The target is a PAS domain from Burkholderiales: MDNTARKLAEQSLREQQARFRAVFELTSEGMALLDGDLRCESVNAALAALTGCDADALLGSGFAERFADIGARLRKMTRARPRARFDAELPRADGSGLAVTVRATLERSEDGASYYALAMCAG

The starting design is a 65-residue minibinder: PSKEEQIAGLVAAVNKLFPEIDALIKEKAENPGDGKLQDSLADQIFLKITEFFFDIRQLLKKANK

Predicted structure:
Amino acid sequence: MDNTARKLAEQSLREQQARFRAVFELTSEGMALLDGDLRCESVNAALAALTGCDADALLGSGFAERFADIGARLRKMTRARPRARFDAELPRADGSGLAVTVRATLERSEDGASYYALAMCAG
Amino acid sequence: PSKEEQIAGLVAAVNKLFPEIDALIKEKAENPGDGKLQDSLADQIFLKITEFFFDIRQLLKKANK
């Protein structure tokens, strides 16, 4: 109770996380957030559907190992060129390929860590 | 500024993003036959959502330090 301002800020953070999750899940494009090693920290249901993989199977996985072409292109991004848009073939869990357009953004935090956001859709 | 004030400021910035994303999603849904507009709105939605991602990550780091 002596930490009323802290509790309000923490509650507001949890509320924003919930609103973010709602938007992230409702967008029609498959989306992922990756860490600097291209490991998947967040995926939405649309991306799981595009890949044919369970979201849990994608979380924590090496995105570059599973999707090597996309991963290689993400690794070419720099702070000077922090946005990319390219066509790729997405390998699906059933062994088929899906033509996708990928959008990606690179962000570098103050501590020097890199993070990637990507979106993809069929076409 | 205190840790709590920094968190509140970042929450305010994130709050501003939410209605903007909502409006873009609605506009995209309302204009399905305009391929150029669809592409432009998809870019804008993606950029706003990524801003959301990175702001939330920054908030989590400040809350944990």

The site combines a target helix, which carries L13, Q16, R19, F20 and V23, with a neighboring sheet that includes M31, L33, Y115 and A117. The binder's first helix lies along the target helix, while its second reaches both helix and sheet. Binder D39 and D43 form salt bridges with target R85 and R103, and binder R57 pairs with target E41.

All structures and effects described here are computed predictions, untested by experiment. Each mutant is built from the baseline, the best design so far, and compared with it. Edits always name binder residues.

## Mutant 1: F53D

F53, on the binder's second helix, rests against target F20, F24 and L33. Replacing it with aspartate greatly improves predicted binding, and this mutant becomes the baseline.

D53 still touches target F20 and L33 but leaves F24. Elsewhere, binder I25 gains contact with target L26 and T27, binder K28 gains a hydrogen bond to target S28, and binder R57 loses its hydrogen bond to target Y115. Aspartate is an odd partner for hydrophobic residues, so the benefit may come from removing a phenyl ring that keeps the first helix from settling.

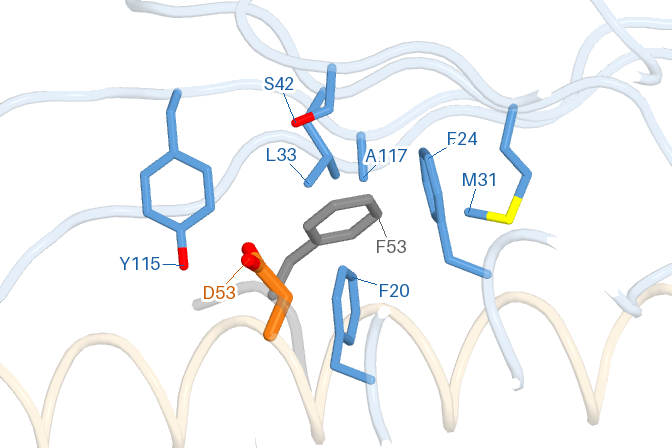
F53D, with the old side chain in gray, the new one in orange and target residues, including F20, F24 and L33, in blue. These views use one predicted model apiece and draw its polar contacts as dashes; only those that persist from model to model count as bonds in the text.

## Mutant 2: F18D, F46I and L47Q

F18, on the first helix, touches target R19 and V23. On the second, F46 spreads over the target sheet, including M31, T105 and A117, and L47 meets target R83. Together the edits are expected to hurt badly, and the baseline stays.

The mutant cannot be placed reliably on the target. Removing aromatic surface from both helices is a plausible cause, but the edits' effects cannot be separated here.

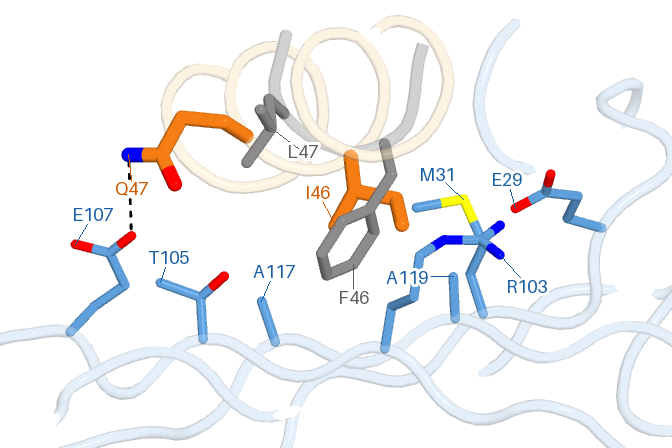
F46I and L47Q, with target residues including M31, R103, T105 and A117.

## Mutant 3: D22L and I56L

D22, on the first helix, has no lasting target contact, while I56, on the second, lies against target Q16, Q17 and F20. Predicted binding is improved, and both edits join the baseline.

L22 now reaches target V23 and L56 keeps the same partners, though binder I7 loses target A9. The new hydrophobic contact is the more visible explanation, but a better fit of leucine at 56 could also contribute.

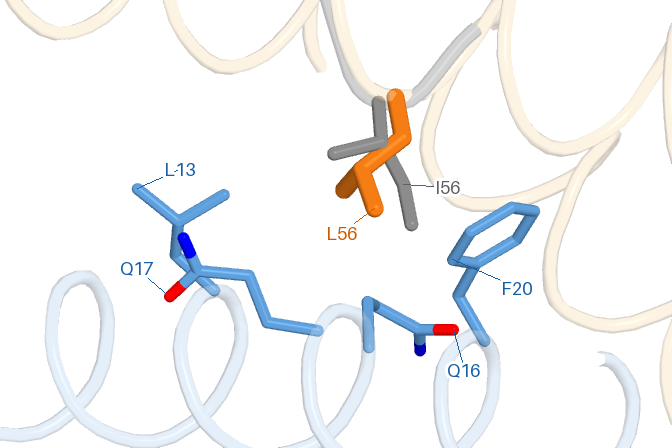
I56L beside target L13, Q16, Q17 and F20.

## Mutant 4: I45S

I45, on the second helix, only grazes target T27. With serine here, predicted binding is essentially unchanged, and the edit is not kept.

S45 brushes the same residue. Binder D39 gains a backbone hydrogen bond with target R103, and binder I49 loses target V23. Position 45 seems too peripheral for its bulk to matter.

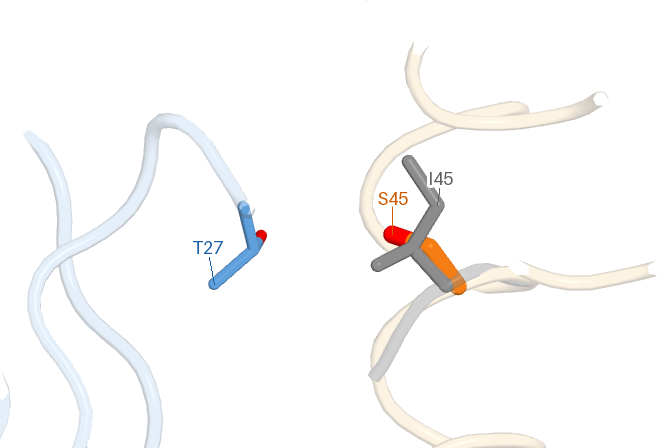
I45S next to target T27.

## Mutant 5: I45L and I49N

I45 sits at the edge of target T27, whereas I49, a helical turn along, nestles among target F20, V23, T27 and M31. This pair sharply reduces predicted binding and is dropped.

L45 has no stable contact. N49 hydrogen-bonds to target T27 and keeps M31, but leaves F20 and V23; binder I25 and F46 also lose some packing. Since position 45 tolerates serine, I49N is the likelier cause. A hydrogen bond probably cannot repay the cost of putting an amide in a hydrophobic patch.

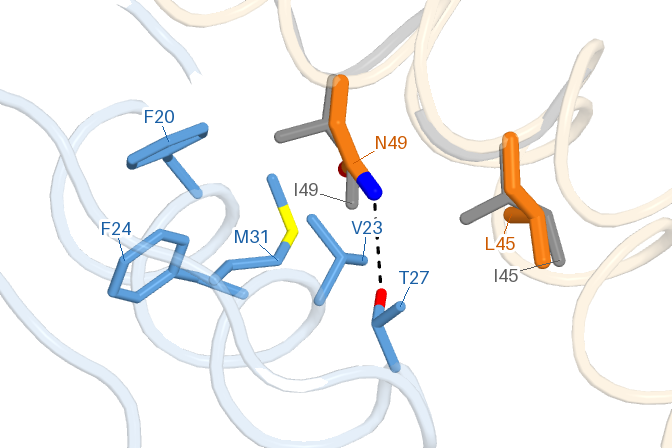
I49N and I45L with target F20, V23, F24, T27 and M31.

## Mutant 6: F18I, I25V and L60I

F18 lies on target R19 and V23, I25 on target L26 and T27, and L60 on target L13. The combination is expected to hurt, so the baseline stands.

I18 keeps only target R19, V25 keeps only target L26, and I60 still meets target L13. Binder L22 also slips off target V23. Although all the replacements are hydrophobic, the smaller side chains on the first helix probably lack the reach to hold it against the target.

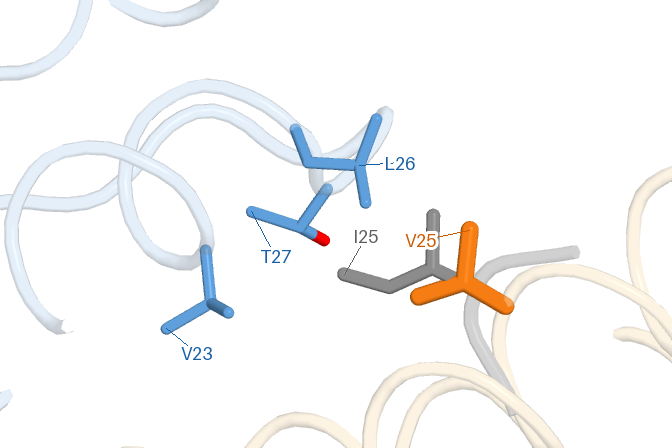
I25V near target V23, L26 and T27.

## Mutant 7: F18L, R57E and K61R

F18 covers target R19 and V23. Late in the second helix, R57 pairs with target E41 and leans on Y115, while K61 pairs with target D111. Predicted binding is greatly reduced, and none of the edits is kept.

R61 preserves its salt bridge, but E57 finds no steady partner. L18 loses target V23, and binder L22 and I25 lose their packing. Reversing the charge that faces target E41 and loosening the first helix could both be costly.

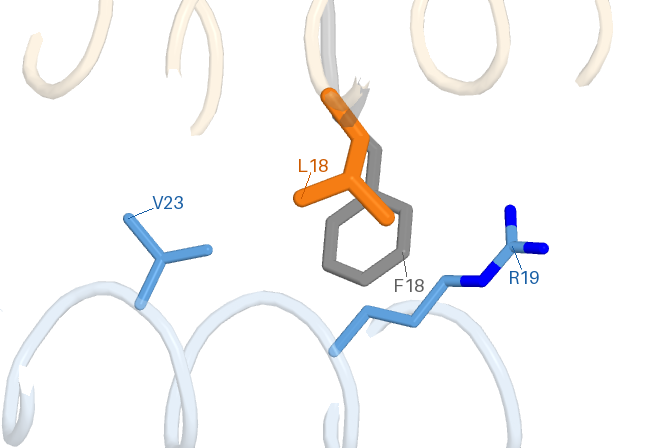
F18L with target R19 and V23.

## Mutant 8: K28E and L56F

K28, near the end of the first helix, hydrogen-bonds to target S28, and L56 fits against target Q16, Q17 and F20. These edits are expected to hurt severely and are discarded.

No dependable bound arrangement emerges, so there are no new contacts to interpret. Glutamate cannot donate a hydrogen bond as lysine does, and phenylalanine may crowd the target helix. Either might be responsible.

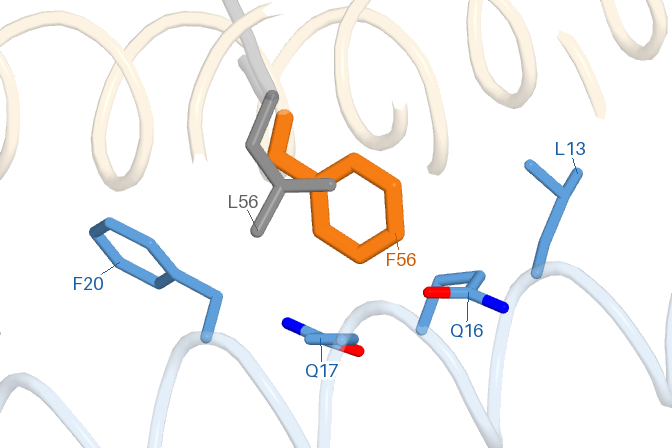
L56F among target L13, Q16, Q17 and F20.

## Mutant 9: N15D and K61H

N15, on the first helix, hydrogen-bonds to target Q16, and K61 forms a salt bridge with target D111. Predicted binding stays about level, and the baseline is retained.

D15 keeps the hydrogen bond and adds a salt bridge to target R19. H61 gives up its salt bridge and rests on target E110. The gain and loss may cancel, or both charge pairs may be worth little.

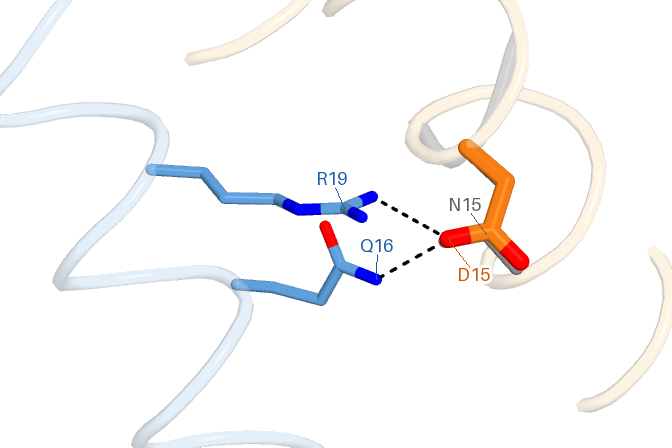
N15D facing target Q16 and R19.

## Mutant 10: K28M

The only edit here is at K28, the hydrogen-bond partner of target S28. Methionine brings a large reduction in predicted binding and is not adopted.

Again the binder has no reliable placement. Methionine is similar in length to lysine but lacks its charged amino group, which suggests that this group matters. Losing it could also account for mutant 8, leaving the effect of L56F unknown.

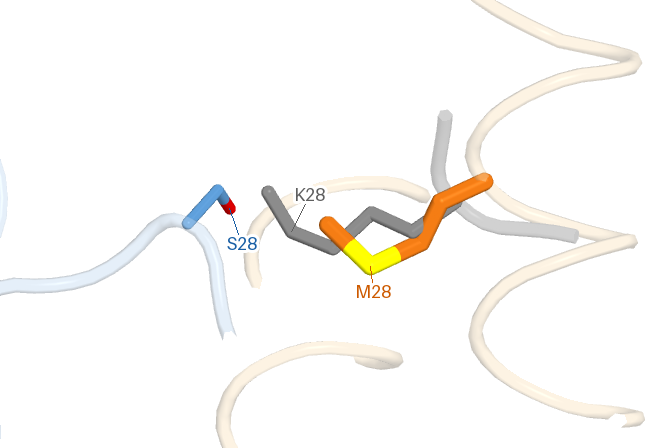
K28M near target S28, with the mutant laid onto the earlier design's pose.

## Mutant 11: F54M

F54, on the second helix, makes only glancing contact with target E107, R108 and Y115. The edit is expected neither to help nor to hurt appreciably, and it is left out.

M54 settles against target E107. The aromatic ring apparently supplies little that a flexible chain cannot.

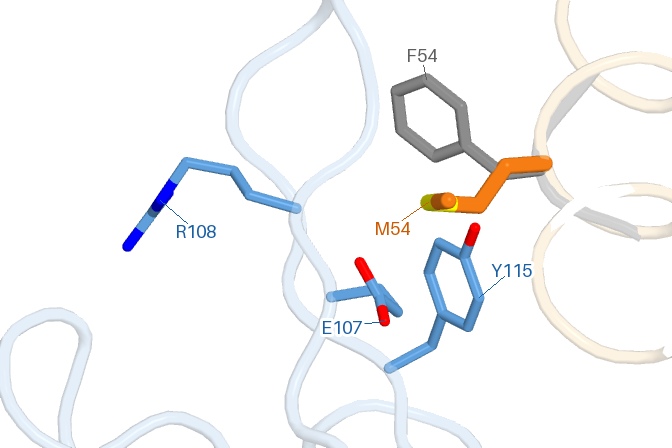
F54M beside target E107, R108 and Y115.

## Mutant 12: Q38R, D53A and Q58R

Along the second helix, Q38 has no regular partner, D53 touches target F20 and L33, and Q58 skims target E110. Predicted binding is about the same, so the baseline holds.

R38 stays unengaged, A53 keeps the aspartate's neighbors, and R58 forms a salt bridge with target E107. Unless the edits offset one another, the added bridge is worth little and position 53 does not need a negative charge.

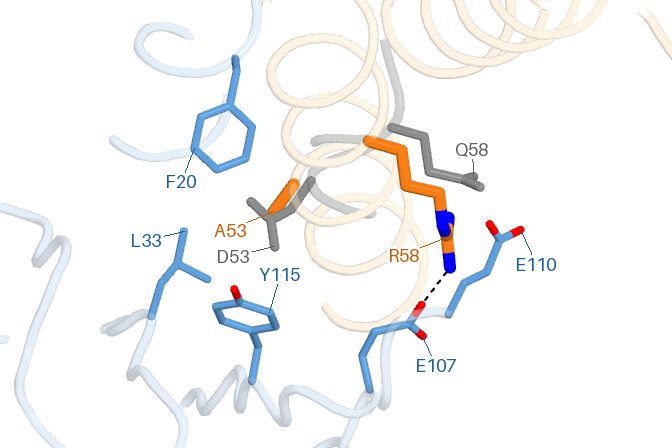
D53A and Q58R with target F20, L33, E107, E110 and Y115.

## Mutant 13: D53Y and L60N

D53 sits against target F20 and L33, and L60 against target L13. The edits leave predicted binding roughly unchanged and are not carried forward.

Both new residues keep those contacts, and Y53 adds a hydrogen bond to target E41. Tyrosine is larger than phenylalanine, so size alone cannot explain mutant 1. Perhaps its hydroxyl lets the ring sit favorably at this border between hydrophobic and polar surface.

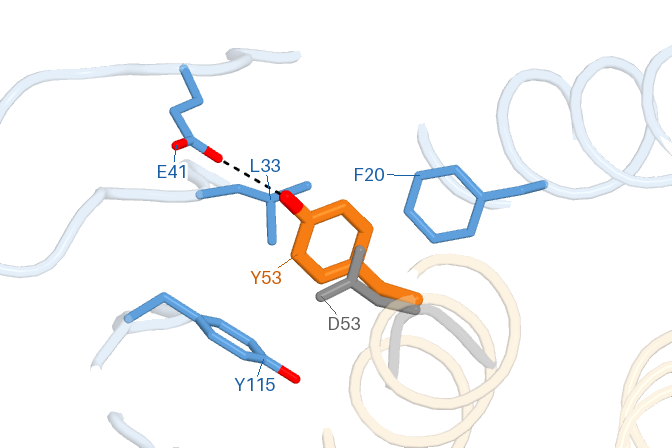
D53Y among target F20, L33, E41 and Y115.

## Mutant 14: F54Y and L60F

F54 lightly brushes target E107, R108 and Y115, while L60 rests on target L13. Little changes in predicted binding, and the baseline remains.

Y54 is still only loosely engaged, now also near target E110, and F60 stays on target L13. Extra bulk seems to find nothing useful to fill at either position.

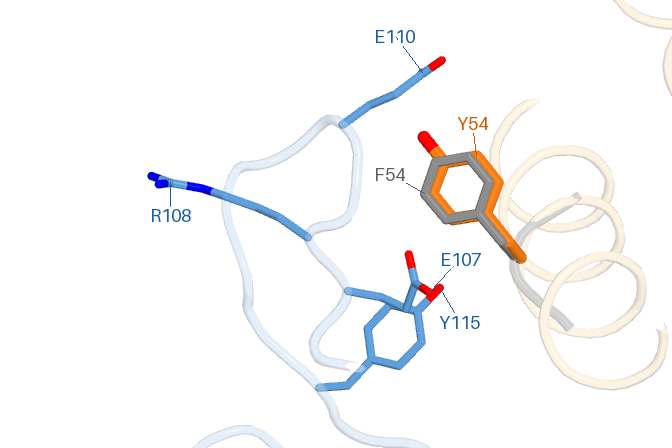
F54Y near target E107, R108, E110 and Y115.

## Mutant 15: F54V, A63V and K65Q

F54 skirts target E107, R108 and Y115, A63 just reaches target L13, and the terminal K65 has no persistent contact. This set is expected to help, and it becomes the baseline.

V63 packs against target A9, E10 and L13 and makes a backbone hydrogen bond with R6. V54 rests on target E107, Q65 grazes target R6, and binder D53 gains a hydrogen bond to target Y115. Valine may secure the end of the second helix, and removing lysine may ease repulsion near target R6, but no edit can be credited alone.

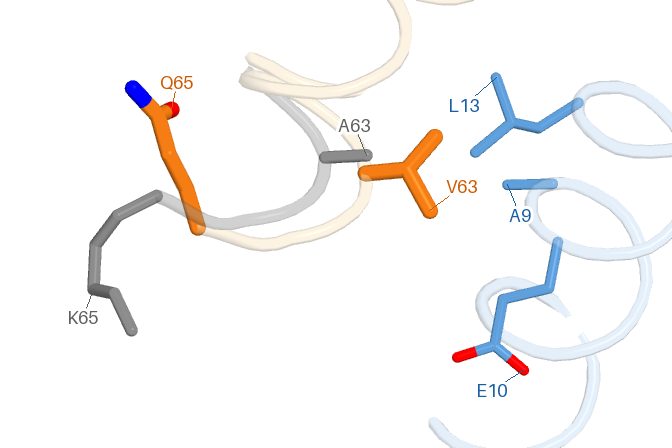
A63V and K65Q with target A9, E10 and L13.

## Mutant 16: D53A

D53 now hydrogen-bonds to target Y115 as well as touching F20 and L33. Trimming it to alanine leaves predicted binding much as it is, and aspartate stays.

A53 keeps the packing without the hydrogen bond, while binder K61 shifts from target E110 to D111. This single edit supports the idea that mutant 1 owes more to removing phenylalanine than to adding aspartate.

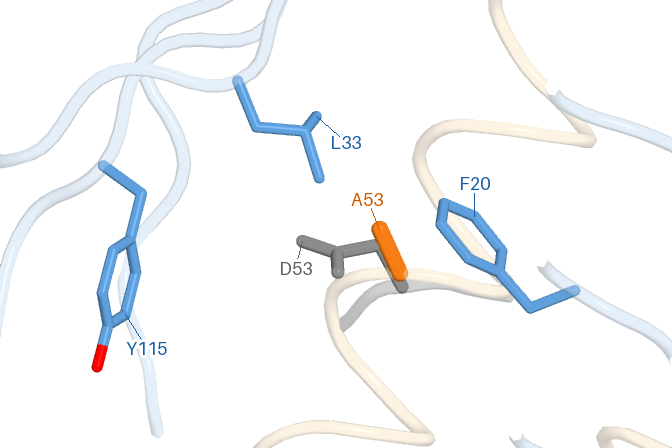
D53A beside target F20, L33 and Y115.

## Mutant 17: F52W and V63P

F52 lies across target Q16, R19, F20 and V23, and V63 engages target R6, A9, E10 and L13. Predicted binding is reduced by a wide margin, and both edits are dropped.

W52 hydrogen-bonds to target Q16 and keeps the other neighbors, but P63 disengages. Binder N15, L22 and I25 also lose contacts. Proline lacks an amide hydrogen and probably distorts the helix end, while tryptophan may wedge the first helix away.

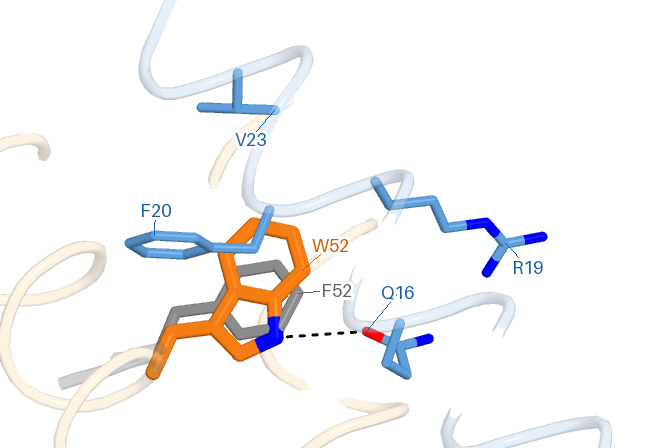
F52W against target Q16, R19, F20 and V23.

## Mutant 18: F18D

F18, which spans target R19 and V23, is now edited alone. Aspartate is expected to hurt greatly, so phenylalanine remains.

D18 touches target R19 without forming a salt bridge and loses V23. Isoleucine and leucine lose that same contact, which suggests that the ring's hydrophobic reach is what counts. This edit could explain much of mutant 2, so the effects of F46I and L47Q remain uncertain.

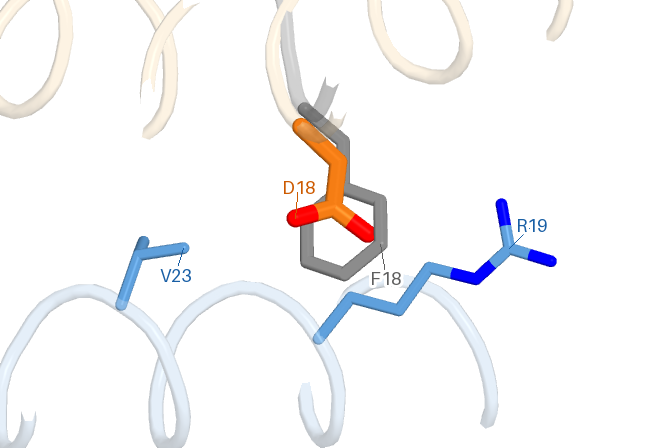
F18D next to target R19 and V23.

## Mutant 19: L60A

L60, late in the second helix, contacts target L13. Predicted binding is practically unchanged with alanine, and the baseline is kept.

A60 still touches target L13, though binder F52 loses target Q16. Along with the asparagine and phenylalanine mutants, this suggests that position 60 asks little of its side chain.

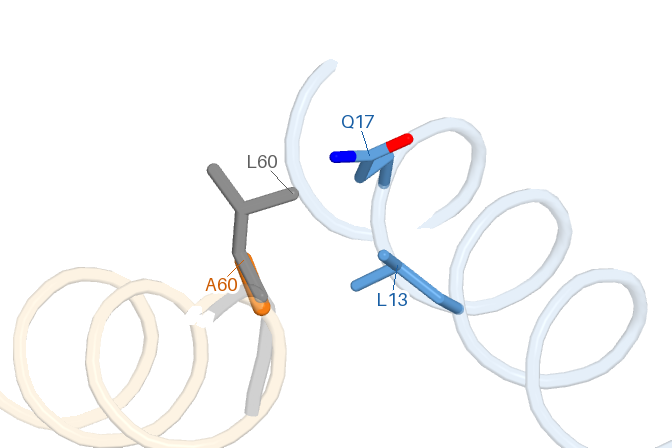
L60A with target L13 and Q17.

## The resulting design

The best design is mutant 15, which carries D22L, F53D, F54V, I56L, A63V and K65Q. Its interface is modelled with confidence, and its predicted binding is greatly improved over the start.

Its sequence is: PSKEEQIAGLVAAVNKLFPEILALIKEKAENPGDGKLQDSLADQIFLKITEFDVDLRQLLKKVNQ

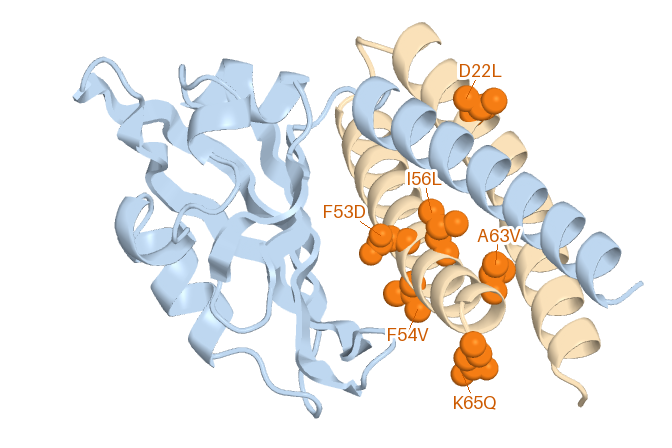
The whole final complex, with the target in pale blue, the binder in pale orange and side chains that differ from the start as orange spheres.

The predictions favor a binder that lays hydrophobic side chains along the target helix, especially around V23. The clearest single-edit evidence is for phenylalanine at binder position 18 and for lysine at 28, which faces target S28. Combined edits support isoleucine at binder positions 25 and 49, leucine at 22 and 56, valine at 63, and arginine at 57 opposite target E41. Binder F46, F52, D39 and D43 also carry the modelled interface, through aromatic packing and salt bridges, though none is tested alone.

Binder positions 45, 54 and 60 appear permissive, and 53 accepts aspartate, alanine or tyrosine but fares poorly with phenylalanine. The predictions argue against shrinking binder F18 or removing the amino group of K28 and, less directly, against a polar residue at 49, an acid at 57, or tryptophan at 52 combined with proline at 63.